Minibinder mutations against a bacterial phage tail protein

The starting design was a 77-residue minibinder that met its target, a phage tail protein from bacteria, with a helix and three strands. Structures and outcomes here were computed, reflecting a model's picture of the interface rather than any experiment.

Target sequence: MALGLIVKTGRILTAKLLLGQAVDGITHCAIGDGDASFSDPQNPPAPDIGQTGLRNERARKRYYKRTFLKEDAEGALLVNGVRYLETGEETNTIGIFFRFDEAEANGITIREYGFFGGDVQYVQSVTGDLAMGGVFHQDTNPTGEVLHPGYLYEVKNIPDFNKISDTRVELVGIIKI

Starting binder: DLTEEEREEIEEYVEEALEIMEEVAEAARALGETNEVQIGEMEFEMENGDTLHIFYAIEISDDEIDLQILGLGIERN

Predicted structure:
């Protein structure tokens, strides 16, 4: 089973960017607790290339850092057995960094996460927090107003991981062209 | 329904993954990137052409490192 997948809307986002459209790249990461197909907590289902969002999104957050990466045998970032470090050099590899802090997203069992880009928009009442790197919680936003969730670029289904209040969880989107 | 050869190969990759995770955690701690959990996946190509997926969490605190294997998946090819 493939546990991470660049989906159709992600390929569309890439095409929009190459066309020179005035949209942003990948800006948000969402986490979710999945649906009934996540029946085995240690063996997640494969993502669907046609999906446009998570099975059950619980929270999302804007990036805190976007930068080029380069391979380095002593790097502190690991992807598919390859170690990377951050670099100011222009490379064909970028990292997009998301962080759910100690007070954020607690009580969520993370079974899936995905990276969204393009035209992510929210109702005015919540945009200040998200623009400043705050987290949008599906359960705690009384208006629940995501005007445009953006284009799902990539989704990853993982075994159950519980977000608890004494930890800060880092999720990194890595794109190598 | 894993063969004995597949189980042995998987155990070797899990050991390799844990070694890599420890090295990454120490590198992150040396950079001052502590009090966080990194979640990720490693892929290994098995001898039969299948792909082994190892899902992990690396918890890095000020005075210790906690390495977890969250689960394993085999992609048959």

The binder's first strand paired with the target backbone at R168 and E170. Binder residues V37, I39, F55, A57 and L70 covered a hydrophobic target patch around F161, while the helix lay against target A76, L78 and R83. Each step mutated the best design so far, called the reference, and was compared with it. Mutations always refer to the binder.

Step 1 was V24Y, at a helix valine that rested against target A76, L78 and R83. Computed binding stayed about level. The tyrosine touched only L78, and binder E23 lost its salt bridge to target R83, so the larger ring seemed to offer no advantage.

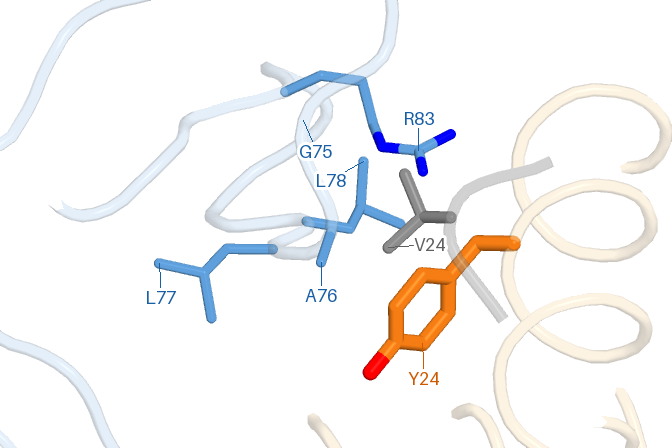
V24Y beside target A76, L78 and R83, with the old side chain gray, the new one orange and target residues blue. These views use one predicted model apiece and draw its polar contacts as dashes; the description keeps to bonds found in a majority of the models.

Step 2, A28V, enlarged a helix alanine that only grazed target A76. It was predicted to be harmless. The valine reached A76, but binder V24 lost contact with that residue, perhaps making this an even trade.

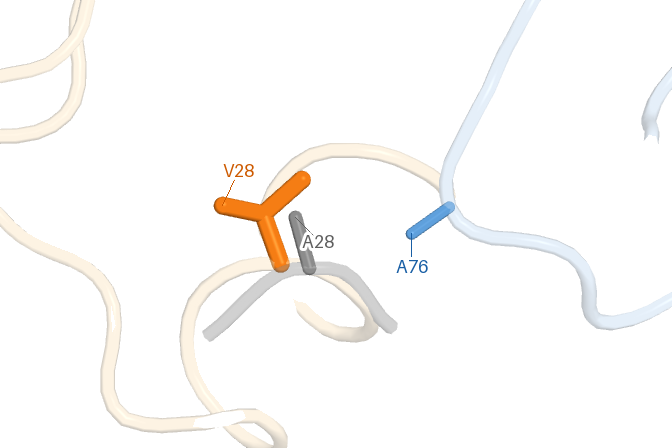
A28V near target A76.

In step 3, E43T replaced a first-strand glutamate lying against target N80. Predicted affinity hardly moved. The threonine made no lasting target contact, suggesting that the original one contributed little.

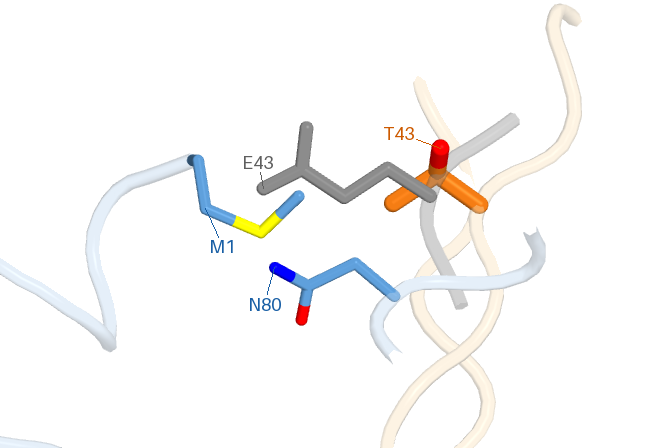
E43T with target M1 and N80.

Step 4, E36D, shortened a first-strand glutamate that formed salt bridges with target R99 and R168 but also sat near the negatively charged target E170. The predicted effect was neutral. Aspartate lost both bridges and kept the like-charge pairing, so the bridges were probably worth little.

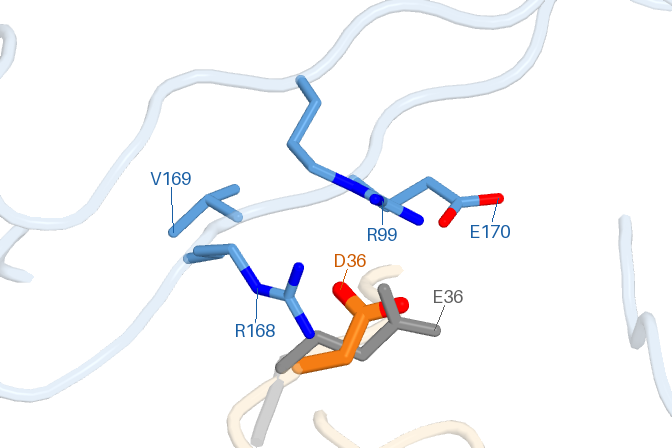
E36D among target R99, R168 and E170.

Step 5 introduced L70R on the third strand, where leucine covered target P159 and F161. Computed binding was essentially unchanged. Arginine kept P159, left F161 and hydrogen-bonded to the backbone of target D160, which may have offset the lost hydrophobic contact.

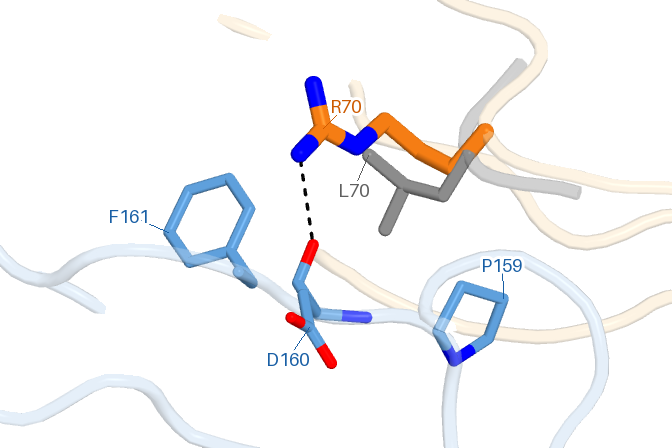
L70R beside target P159, D160 and F161.

Step 6, E33Q, removed a loop charge that lay close to the similarly charged target E86. The mutation was predicted to be harmless. Glutamine found no stable partner, and any repulsion in this loop was apparently minor.

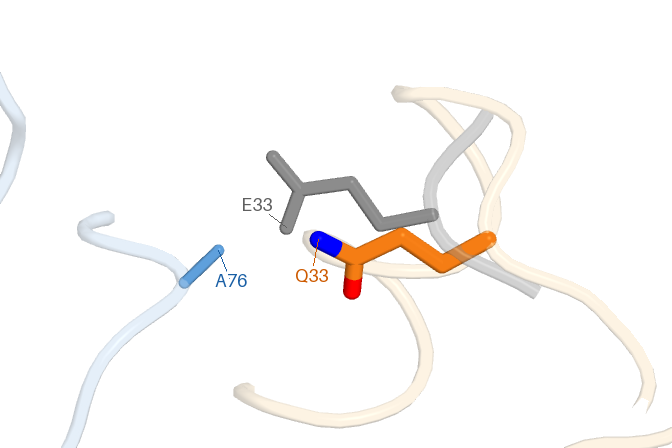
E33Q with target A76.

In step 7, G73Q added a side chain at a third-strand glycine that had no consistent target contact. Predicted affinity increased, and this design became the reference. The glutamine lay against target N43 and hydrogen-bonded to both N43 and the backbone of P44. Its long, polar side chain probably helped by reaching a loop that glycine could not. Elsewhere, binder Q38 and E75 gained hydrogen bonds to the target backbone, while binder E36 lost its hold on target R99 and R168.

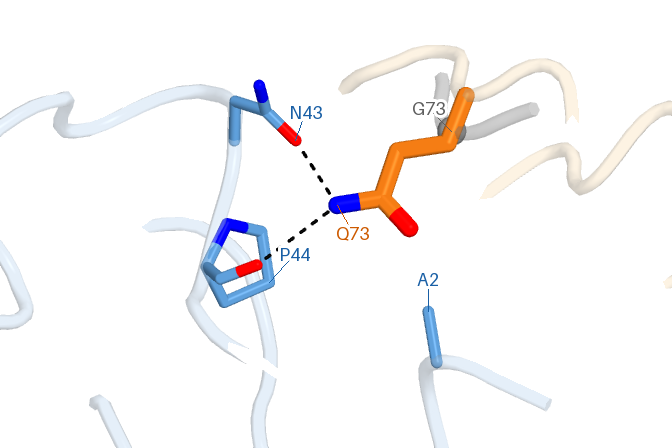
G73Q beside target N43 and P44.

Step 8 was Q38F, at the first-strand glutamine now bonded to the backbone of target A76. It was predicted neither to stabilize nor to destabilize the complex. The ring settled against target E170 instead, apparently exchanging one modest contact for another.

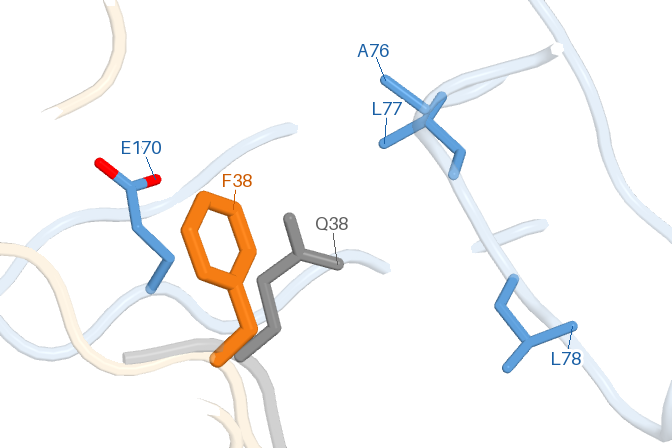
Q38F among target A76, L78 and E170.

Step 9, V37A, trimmed a first-strand valine that touched target F161 and T167 and paired through its backbone with target R168 and E170. Computed binding held steady. Alanine lost T167 but kept F161 and the strand pairing, which likely mattered more than side-chain bulk.

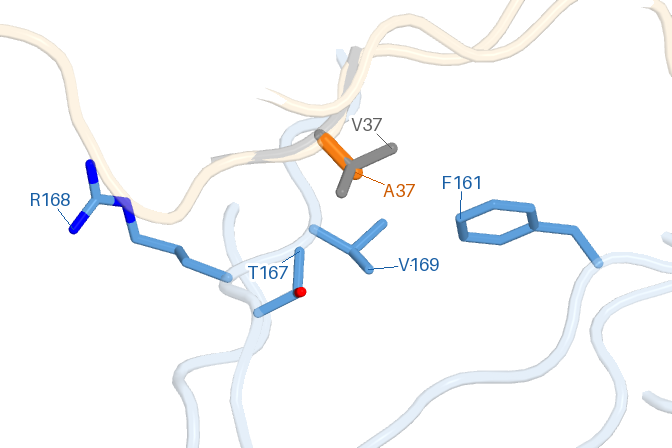
V37A near target F161, T167 and R168.

Step 10 tried E36I. In the reference, this glutamate's only notable interaction was its proximity to the like charge of target E170. The mutation was predicted to stabilize the complex and was carried forward. Isoleucine nestled against target R99, R168 and E170, and binder I39 regained a contact with target V169. Unlike the earlier aspartate, it removed the negative charge. That relief probably contributed, along with a branched side chain that suits a strand and can lie along the nonpolar stems of charged residues.

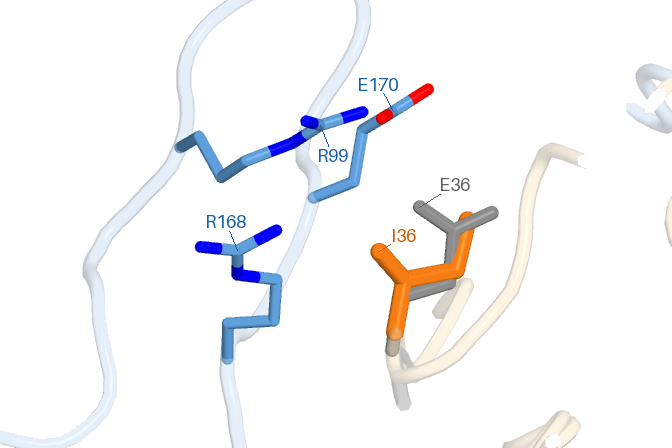
E36I among target R99, R168 and E170.

In step 11, E75W replaced a third-strand glutamate resting on target M1. The predicted effect was negligible. Tryptophan held no lasting contact, suggesting that the target's N-terminus was a weak anchor here.

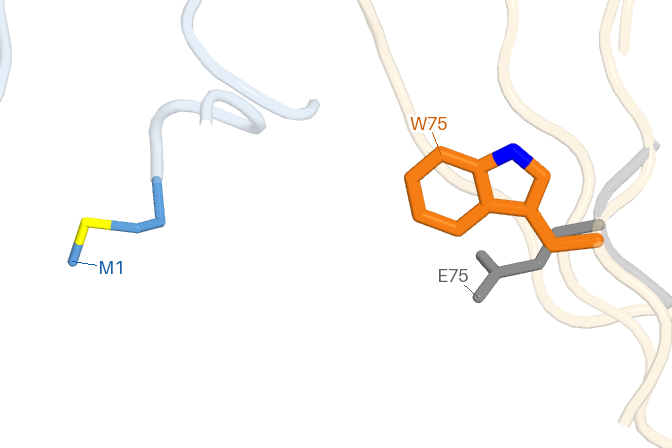
E75W near target M1.

Step 12, E59D, shortened a second-strand glutamate that just brushed target T167. Predicted affinity stayed about the same. Aspartate made no stable contact, but there had presumably been little to lose.

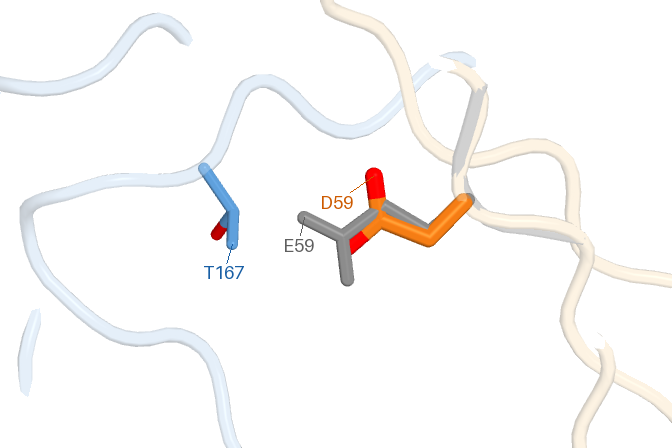
E59D near target T167.

Step 13 was I39W, at a first-strand isoleucine seated against target F161, V169 and L171. Computed binding went down sharply. Tryptophan kept V169 and L171 and reached target I110, Y113 and I158, but left F161. Binder M42, F55 and Q73 also lost contacts with target L78, L3 and P44, respectively. The bulky ring probably fitted this hydrophobic site poorly and disturbed the surrounding interface, despite touching more residues itself.

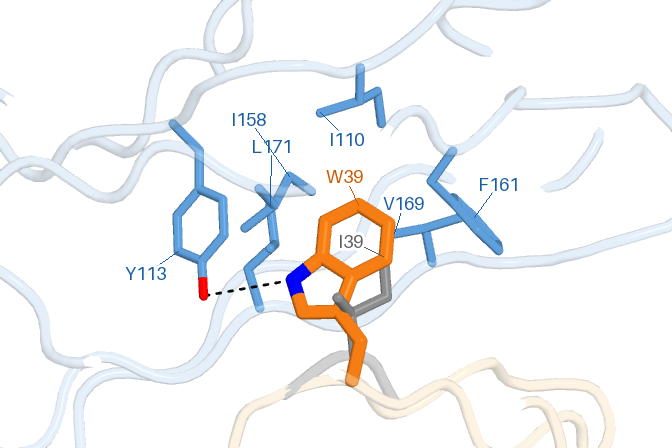
I39W among target I110, Y113, I158, F161, V169 and L171.

Step 14, E59K, reversed the charge of the glutamate at the edge of target T167. It was predicted to be helpful and entered the reference. Lysine formed a salt bridge with target D166 and lay along T167, while binder N35 gained a backbone hydrogen bond to target R168. Since aspartate had made no difference here, a long, positive side chain facing D166 was the likely explanation.

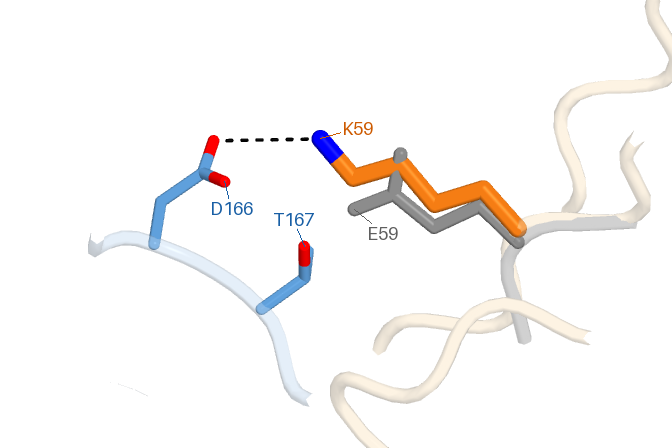
E59K beside target D166 and T167.

Step 15 combined V24A+V37T. The helix valine had touched target A76, L78 and R83, and the strand valine target F161 and T167. Computed binding went up, and both mutations were kept. Alanine retained L78 and R83. Threonine preserved the F161 contact and strand pairing while adding hydrogen bonds with T167, although binder Y56 lost its bond to the backbone of target L78. A valine-shaped residue with a hydroxyl plausibly suited this partly polar spot, but neither mutation was tested alone, so the gain could not be assigned to either.

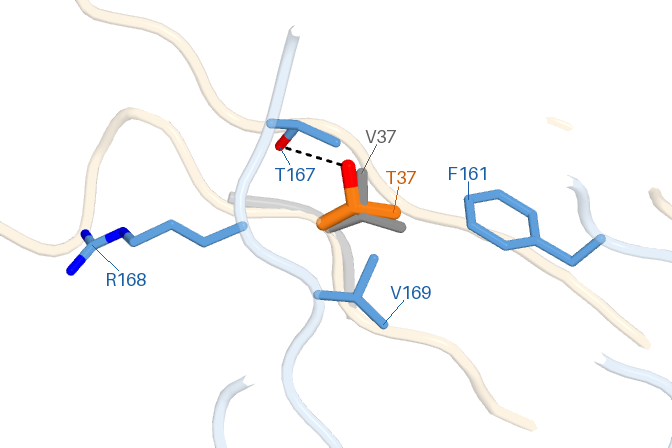
V37T beside target F161, T167 and R168.

In step 16, S61K lengthened a second-strand serine with no lasting target contact. The predicted effect was positive, making this the new reference. Lysine hydrogen-bonded to the backbone of target D166 and rested on T167. Binder I39 also gained a backbone bond to target E170, and binder Q38 one to the backbone of target L78. The longer reach and extended strand pairing may both have helped.

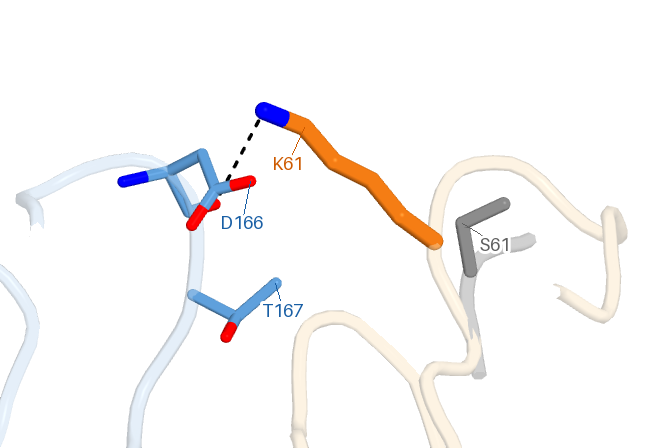
S61K beside target D166 and T167.

The best design overall carried V24A+E36I+V37T+E59K+S61K+G73Q. Its predicted binding was much stronger than that of the starting design, and its interface was modelled with confidence.

Final binder: DLTEEEREEIEEYVEEALEIMEEAAEAARALGETNITQIGEMEFEMENGDTLHIFYAIKIKDDEIDLQILGLQIERN

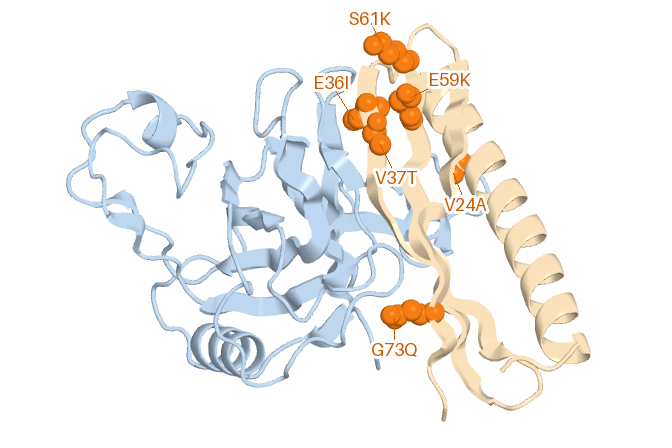
The whole final complex, with the target pale blue, the binder pale orange and side chains that differ from the start as orange spheres.

The predictions favored a binder whose first strand paired with target R168 and E170 through the backbone at positions 35, 37 and 39. Beside it, binder I39, F55, A57 and L70 covered the hydrophobic patch around target F161, while binder I20, A24 and Y56 lay on target L78. Position 39 was better served by isoleucine than by tryptophan, whose bulk was the clearest thing to avoid.

Around that core, the predictions favored a branched, uncharged residue at binder position 36 over an acid next to target E170. They preferred long, positive side chains at 59 and 61, facing target D166 and T167, to an acid at 59 or a short serine at 61, and a glutamine at 73 to reach target N43 and P44. Alanine at 24 and threonine at 37 were supported only as a pair. The larger hydrophobic residues tried at 24, 28, 38 and 75 brought no predicted gain.